Edits to a minibinder against a DUF4142 domain-containing protein

The target is a DUF4142 domain-containing protein from Pseudomonadota.

Target sequence: MTIKLTTAAAAIALLFSTGGALGNDKPTDPQIAHIAYTAGVLDVEAAKQAIATSKNKTVVEFAESMLRDHESVNKQALDLVKKLNVTPEDNDTSKSLSQAAEAKRQELAKLKGGEFDKAYIEHEVAYHKQVNGALETLLIPSAQNAELKSLLETGLKLFQGHQQHAEHVAAALK

Starting binder sequence: MTFPERAKAEQQRQAEAFHEDLKRRIEALRERGEDDPASINRALDDWDREQDQLFAEYLAALDRHAREEARRNR

Computed backbone of the complex, before any changes:
């Protein structure tokens, strides 16, 4: 009988930093469209969880802005892929984003009141930093179609505003 | 403006108005004390279905226009 004593206390923070490690291959335009659309859908779902859970007016108003703006950008993306006759293509980055979002949704579902509010807003800060970084360093540079690249650039400006808004709300919650 | 451009502008205006409608629905629930998560989620689900219908109507209008253009250009 083999006795192996392994102590593994690893904080794995890499699920939200996935684009750098496994997404170094340049994504194609169908994959870029899928990643951007998925990221928006996941933030809309997080916003709905916050609207249903939070009693804090500032947090709810933030979440309403997330829902409004990400749905708007996502509808523009659907419009564009239909115009271009492009089928968004699933990929490892989209799957990683979805898995991380499901884990976060379950974590937040255990929280109420101020603990929910802080955790949701901290997540939104980290999520936007991650997605905005991926847009700047990977998705926008890799996009081949000019209209897709332009939509991503417009989205990045809006999402940088979201990041700043989330940071402001986080400071107010402290 | 072309028809697709006008249709897109109208879709965006309607979507903005519909997001303001969601805020009113949520505020009304909160004012009535019906702001438990289940009640708010039902309102969100209803609103989602209605928004999806509006967007589907927009896409259908674009499809009709594209078919008319194709017929005209034969």
């Amino acid at each position: 009988m083999t006795i192996k004593l392994t102590t593994a206390a690893a904080a794995i923070a890499l699920l939200f930093s996935t684009g750098g490690a496994l997404g170094n291959d340049k994504p194609t335009d169908p994959q870029i469209a899928h990643i951007a659309y998925t990221a928006g859908v996941l933030d809309v779902e997080a916003a709905k969880q916050a609207i249903a859970t939070s009693k804090n007016k500032t947090v709810v108003e933030f979440a309403e802005s997330m829902l409004r703006d990400h749905e708007s950008v996502n509808k523009q993306a659907l419009d564009l892929v239909k115009k271009l006759n492009v089928t968004p293509e699933d990929n490892d980055t989209s799957k990683s984003l979805s898995q991380a979002a499901e884990a976060k949704r379950q974590e937040l579902a255990k929280l109420k009141g101020g603990e929910f509010d802080k955790a949701y807003i901290e997540h939104e800060v980290a999520y936007h930093k991650q997605v905005n970084g991926a847009l700047e360093t990977l998705l926008i540079p890799s996009a081949q179609n000019a209209e897709l690249k332009s939509l991503l650039e417009t989205g990045l400006k809006l999402f940088q505003g979201h990041q700043q808004h989330a940071e402001h709300v986080a400071a107010a919650l402290k | 403006m072309t028809f697709p451009e006008r249709a897109k502008a109208e879709q965006q205006r309607q979507a903005e108005a519909f997001h303001e409608d969601l805020k009113r629905r949520i505020e009304a629930l909160r004012e009535r004390g019906e702001d438990d998560p289940a009640s708010i989620n039902r309102a969100l689900d209803d609103w989602d279905r209605e928004q999806d219908q509006l967007f589907a109507e927009y896409l259908a209008a674009l499809d009709r226009h594209a078919r008319e253009e194709a017929r005209r250009n034969r």

All structures and binding outcomes described here are computed predictions, not measurements.

1. Leu44 to Ile, in the binder's second helix, is predicted to impair binding. Leucine packs against the target's Lys48, and isoleucine keeps that contact while also reaching Ile51. The contacts do not explain the loss, though a side chain branched next to the backbone may sit less comfortably in this helix. The starting design remains the parent sequence, the best so far and the basis for the next edit.

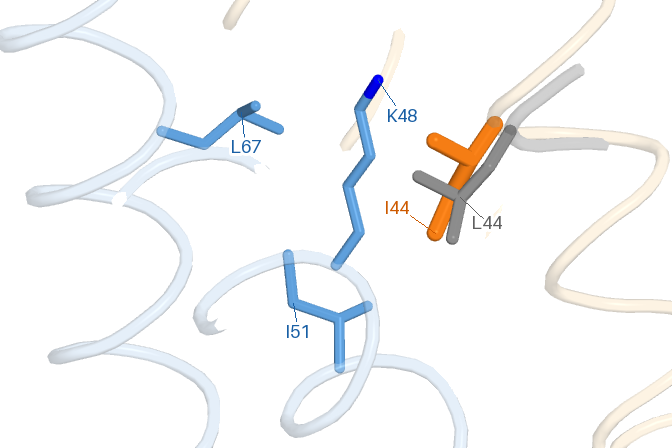
Leu44 to Ile beside target Lys48, Ile51 and Leu67, with the old side chain gray, the new one orange and target residues blue. Throughout, dashed lines are the polar contacts of just the one model drawn; the discussion ignores those that don't recur across predictions.

2. With Asp48 to Asn, also in the second helix, the modelled interface deteriorates sharply. The aspartate forms a salt bridge with the target's Lys48, despite lying near the similarly charged Glu71. Asparagine is about the same size but neutral, and the variant has no reliable docking position. The charge pair therefore seems to outweigh the nearby repulsion, and Asp48 stays.

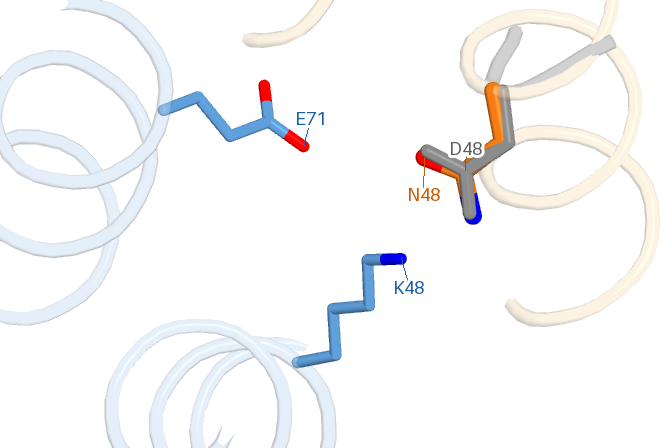
Asp48 to Asn near target Lys48 and Glu71, with the variant superimposed on the earlier design's pose.

3. Tyr58 to Asn, farther along that helix, is predicted to impair binding severely. Tyrosine both rests against the target's Asp79 and hydrogen bonds to it, whereas the variant cannot be placed with confidence. Asparagine can form hydrogen bonds too, but probably lacks the reach and broad surface of the ring. The edit is dropped.

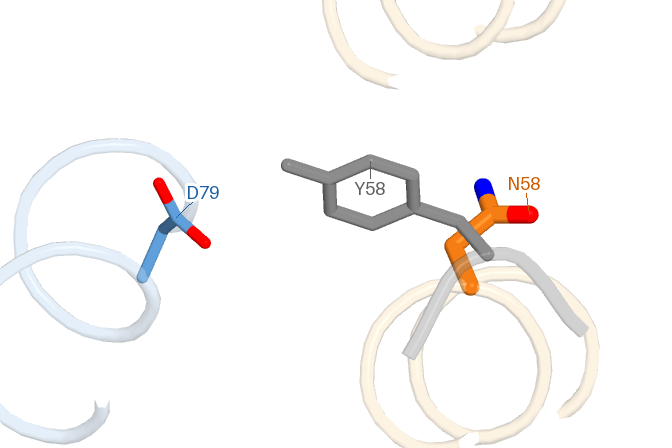
Tyr58 to Asn, shown with target Asp79.

4. Pro37 to Val, at the start of the second helix, leaves the modelled interface essentially unchanged. Both side chains lie against the target's Ala52, suggesting that a small nonpolar group serves here with or without proline's rigid ring. The parent sequence keeps Pro37.

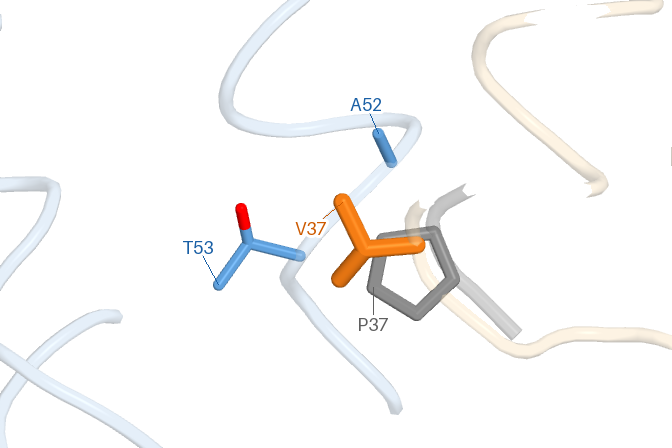
Pro37 to Val next to target Ala52 and Thr53.

5. Asn41 to Asp, one turn along, makes no appreciable difference to predicted binding. Asparagine only grazes the target's Lys48 and Ala52; aspartate grazes Ala52 and makes no salt bridge with the lysine. Elsewhere, binder Lys23 comes near the like charge of target Arg68. Position 41 appears too peripheral for the added charge to count, and the edit is not kept.

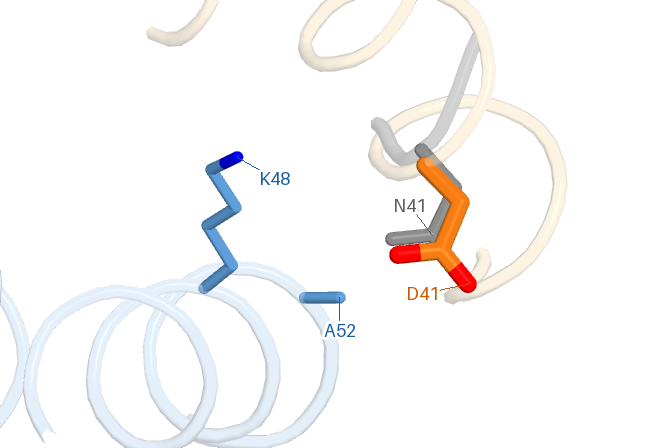
Asn41 to Asp, shown with target Lys48 and Ala52.

6. The edit Leu22 to Ile, in the binder's first helix, makes the modelled interface deteriorate. Leucine packs against the target's Leu67, but its isomer finds no stable contact. Binder Glu16 gains a salt bridge to target Arg68, while binder Asp48 approaches the negative Glu45 and binder Gln51 stops packing against Lys75. The altered branching plausibly spoils a nonpolar fit, although the other rearrangements may contribute. Leu22 is retained.

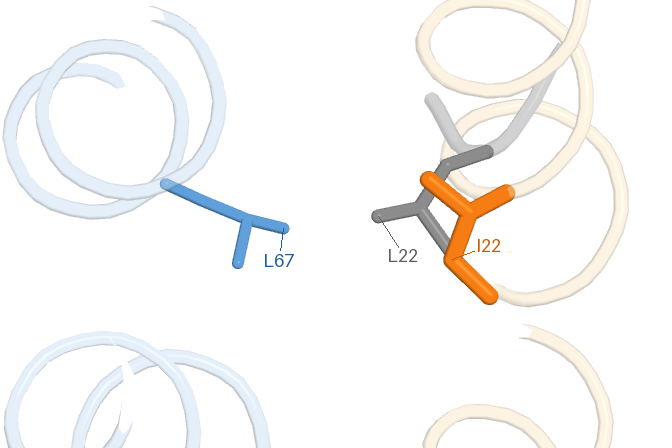
Leu22 to Ile beside target Leu67.

7. Asp52 to Glu, midway along the second helix, is predicted to improve binding. Neither residue touches the target consistently, and the one change elsewhere is that binder Gln51 no longer packs against target Lys75, so the contacts leave the gain unexplained. Glutamate is generally better suited to a helix than aspartate and carries the same charge farther out, either of which might help. This variant becomes the parent sequence.

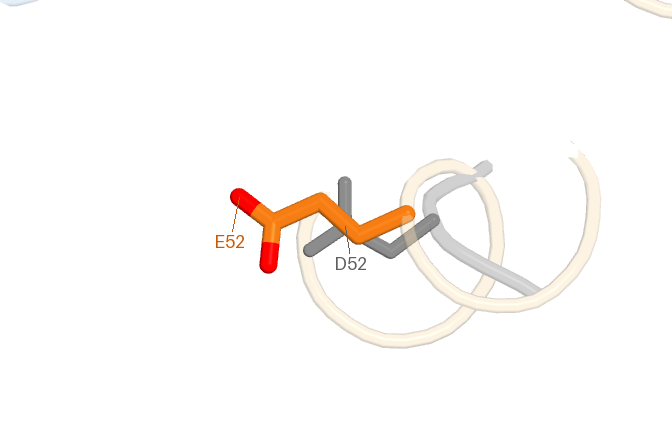
Asp52 to Glu, with no target residue near enough to be drawn.

8. After His19 to Lys, in the first helix, the modelled interface deteriorates greatly. In the parent sequence the histidine lies against the target's Arg68 and Glu71. In the variant the binder shifts, and the lysine merely brushes target Asn85. Hydrogen bonds from binder Arg30, Asp35 and Gln51 to target Ile51, Lys55 and Lys75, respectively, disappear. A flexible cation is probably a poor substitute for a flat ring next to Arg68. The edit is discarded.

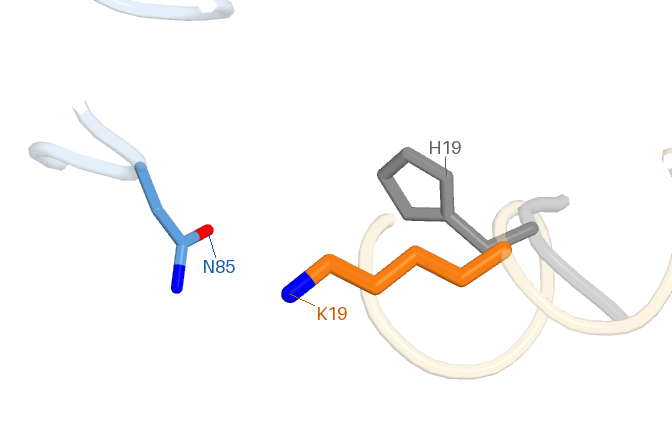
His19 to Lys with target Asn85, the old binder superimposed on the new pose.

9. With Leu59 to Gln, in the second helix, the modelled interface improves. Leucine packs against the target's Lys82, while glutamine only skims Leu78, Asp79 and Lys82. Binder Leu22 also loses its contact with target Leu67, and binder Lys23 nears Arg68. These changes offer no clear explanation, though a side chain able to hydrogen bond may suit this largely charged patch better than pure hydrocarbon. Gln59 joins Glu52 in the parent sequence.

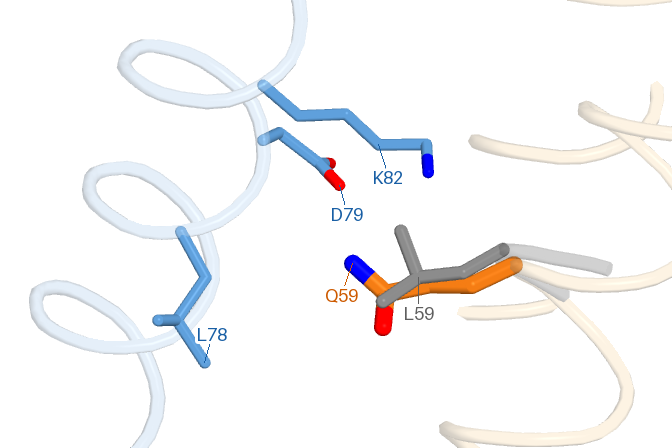
Leu59 to Gln among target Leu78, Asp79 and Lys82.

10. His19 to Tyr, in the first helix, is predicted to impair binding greatly. In the current parent sequence, histidine packs against the target's Leu67 and Arg68 and hydrogen bonds to Glu71. With tyrosine, no dependable binding arrangement emerges. A ring alone is evidently not enough, and the longer, hydroxyl-tipped side chain may be hard to accommodate. The parent sequence is unchanged.

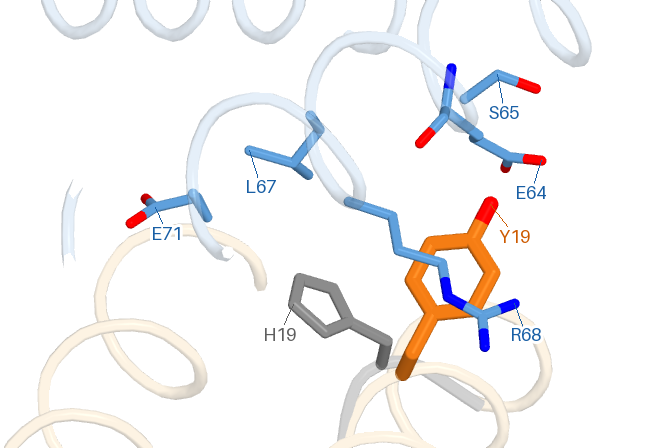
His19 to Tyr, shown with target Glu64, Ser65, Leu67, Arg68 and Glu71.

11. Asp35 to Trp, in the loop joining the binder's helices, causes a large deterioration of the modelled interface. Asp35 holds the target's Lys55 through both a backbone hydrogen bond and a side-chain salt bridge. Tryptophan replaces the charge with bulk, and the variant's position on the target becomes uncertain. This suggests that the loop anchors one end of the complex, and Asp35 stays.

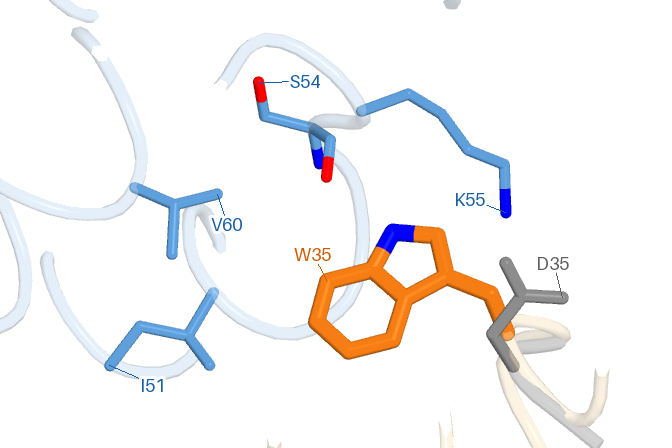
Asp35 to Trp near target Ile51, Ser54, Lys55 and Val60, with the variant overlaid on the earlier design's pose.

12. His19 to Phe, in the first helix, is predicted to improve binding. Phenylalanine gives up histidine's hydrogen bond to the target's Glu71, keeps the packing on Leu67 and Arg68, and extends it to Glu64. Elsewhere, binder Glu52 now forms a salt bridge with target Lys75, though close to Glu71, and binder Leu44 reaches Ile51. Binder Asp48 is no longer near Glu71, and binder Gln51 loses its hydrogen bond to Lys75.

A nonpolar ring plausibly fits against the leucine and the hydrocarbon stems of its charged neighbours. Tyrosine differs only by a hydroxyl, which points to that group's bulk or polarity as its drawback. Phe19 is carried into the parent sequence.

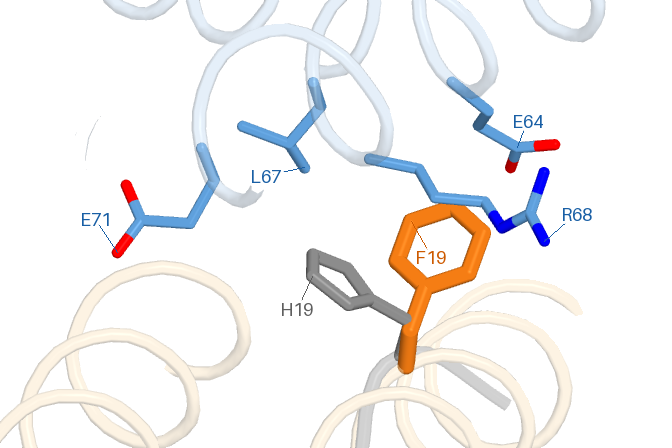
His19 to Phe beside target Glu64, Leu67, Arg68 and Glu71.

13. With Asp35 to Tyr, in the loop, the modelled interface deteriorates markedly. Aspartate's salt bridge and backbone hydrogen bond to the target's Lys55 give way to packing on Ser54 and Lys55 and a hydrogen bond to the Ser54 backbone. The binder shifts, and its Arg30 loses a hydrogen bond to the backbone of target Ile51. As with tryptophan, an aromatic group seems unable to replace the small anion, so the edit is dropped.

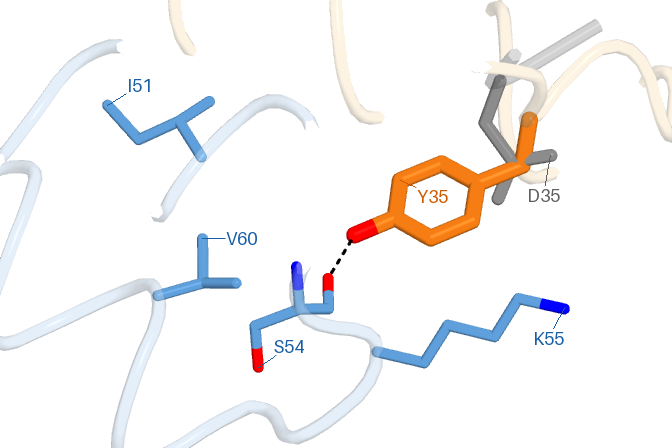
Asp35 to Tyr, shown with target Ile51, Ser54, Lys55 and Val60.

14. Phe55 to Met, in the second helix, is predicted to impair binding substantially. The ring spans the target's Lys75, Leu78 and Asp79, whereas methionine touches only Lys75. Binder Glu52 also loses its salt bridge to Lys75, and binder Asp48 replaces it near target Glu71. The site appears to need the breadth of a ring as well as nonpolar character. Phe55 is kept.

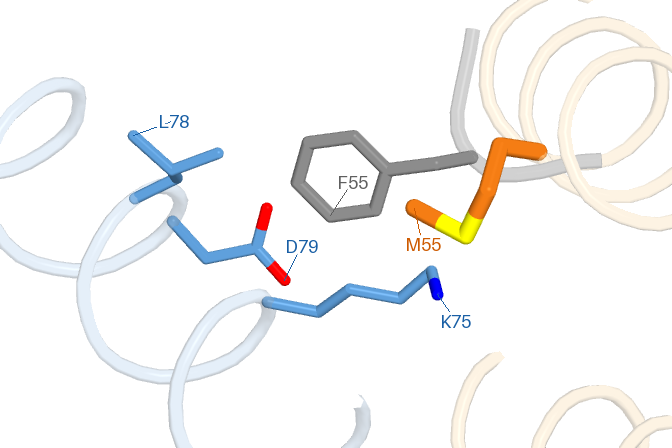
Phe55 to Met against target Lys75, Leu78 and Asp79.

15. The modelled interface deteriorates steeply with Glu52 to Ile, in the same helix. Glutamate pairs with the target's Lys75 while lying near Glu71; isoleucine has no lasting contact. The binder moves, separating its Phe19 from target Leu67 and breaking the backbone hydrogen bond from its Asp35 to Lys55. Negative charge at position 52 probably helps hold the helices in register, even with an acidic neighbour. The parent sequence retains Glu52.

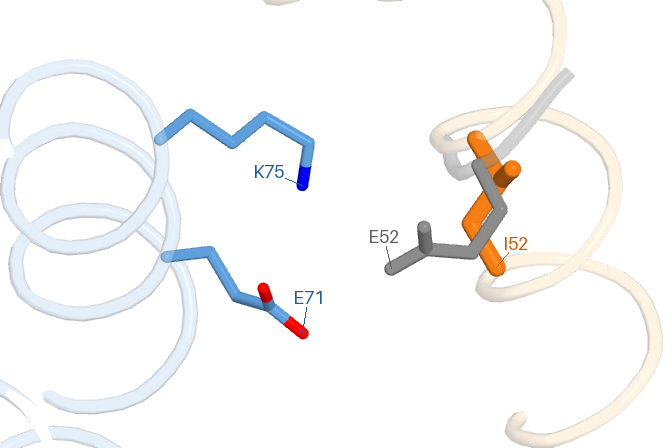
Glu52 to Ile near target Glu71 and Lys75.

16. Gln59 to Trp, in the second helix, has little effect on predicted binding. In the present parent sequence, glutamine packs against the target's Lys82. Tryptophan does so too, adding packing on Leu78 and a hydrogen bond to Asp79, while binder Arg30 gains a hydrogen bond to the backbone of target Ser54. The position evidently has room for bulk, but a larger contact area need not mean a better interface. Gln59 stays.

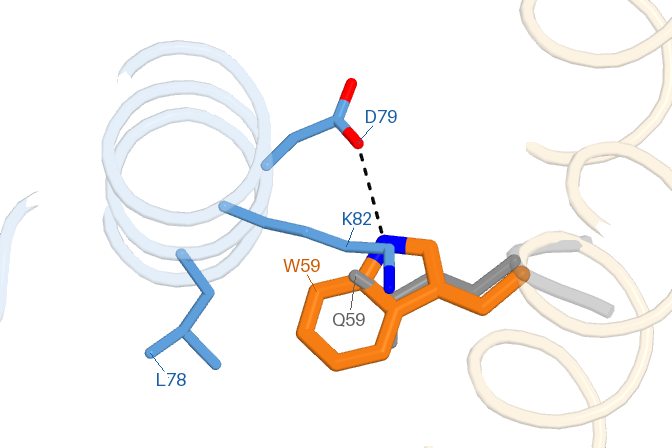
Gln59 to Trp, shown with target Leu78, Asp79 and Lys82.

17. Ile40 to Ala, early in the second helix, is predicted to impair binding drastically. Isoleucine packs against the target's Ile51 and Ala52, and the alanine variant cannot be docked with any certainty. A methyl group is presumably too small to cover this nonpolar patch, and it may also weaken packing between the binder's own helices. The edit is not adopted.

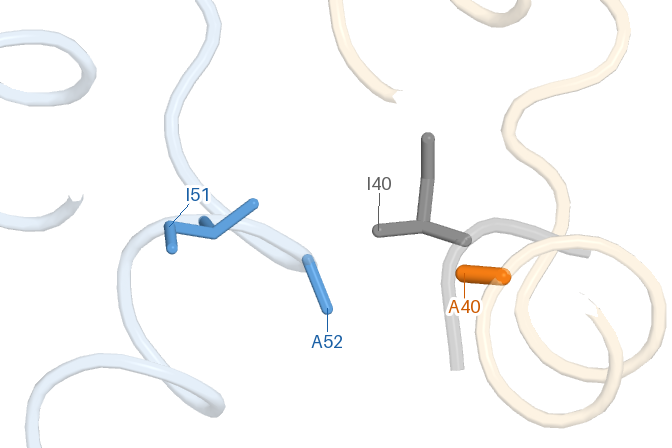
Ile40 to Ala beside target Ile51 and Ala52, with the variant placed on the earlier design's pose.

18. With Arg30 to Glu, near the end of the first helix, the modelled interface deteriorates severely. Arginine donates a hydrogen bond to the backbone of the target's Ile51 while sitting near the positive Lys55. Glutamate would complement that lysine, yet the variant settles into no trustworthy position. Its shorter side chain cannot donate to a backbone carbonyl, which likely matters more than relieving the repulsion. Arg30 is retained.

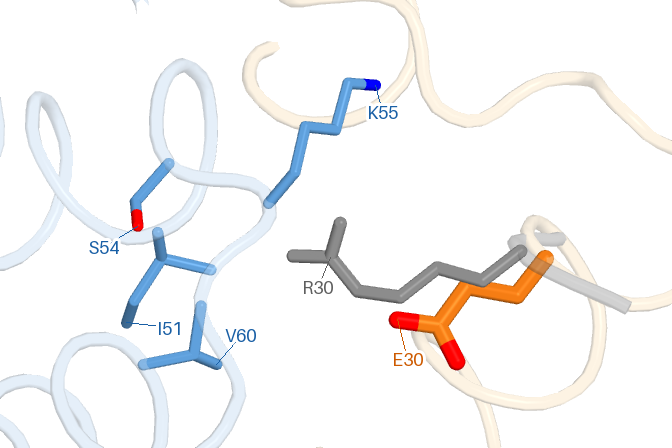
Arg30 to Glu near target Ile51, Ser54, Lys55 and Val60, with the variant superimposed on the earlier design's pose.

The best design overall is variant 12, which combines Asp52 to Glu, Leu59 to Gln and His19 to Phe. Its interface is modelled with confidence, and its predicted binding is far better than that of the starting design.

Final binder sequence: MTFPERAKAEQQRQAEAFFEDLKRRIEALRERGEDDPASINRALDDWDREQEQLFAEYQAALDRHAREEARRNR

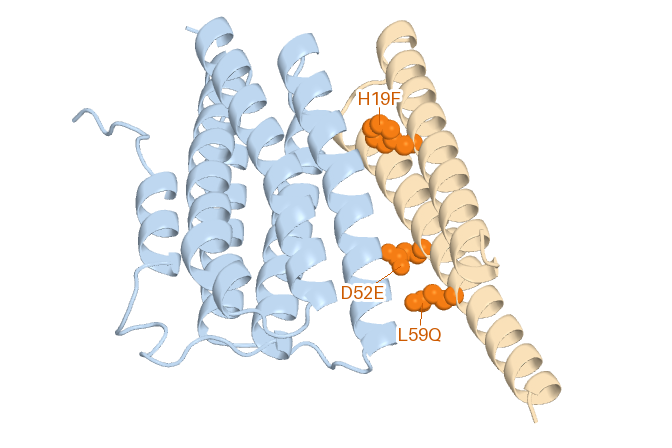
The whole final complex, with the target pale blue, the binder pale orange and side chains that differ from the start as orange spheres.

Against this target, the predictions favor closely fitted nonpolar and aromatic side chains interspersed with acids that meet the target's lysines. The packing comes from binder Phe19 on target Glu64, Leu67 and Arg68, Ile40 on Ile51 and Ala52, Leu44 on Lys48 and Ile51, and Phe55 on Lys75, Leu78 and Asp79. Binder Tyr58 adds both a ring and a hydrogen bond at target Asp79. Leucine is preferred to isoleucine at binder positions 22 and 44.

The favored charge pairs join binder Asp35 to target Lys55, Asp48 to Lys48 and Glu52 to Lys75, while binder Arg30 supplies a long hydrogen-bond donor for the target's Ile51 backbone. The final model also has binder Trp47 on target Leu67 and Glu71, Lys23 on Glu64, Glu16 paired with Arg68 and Asp63 with Lys82, though no edit tests these positions. Binder positions 37 and 41 tolerate the conservative edits tried, and position 59 does about equally well with glutamine or tryptophan.

The predictions argue against neutralizing the acids at binder positions 35, 48 and 52, trimming Ile40, removing the rings at 55 or 58, and placing lysine or tyrosine at 19. They also favor keeping Arg30 despite the like charge nearby, since an edit that removes an apparent repulsion can remove a more valuable contact with it.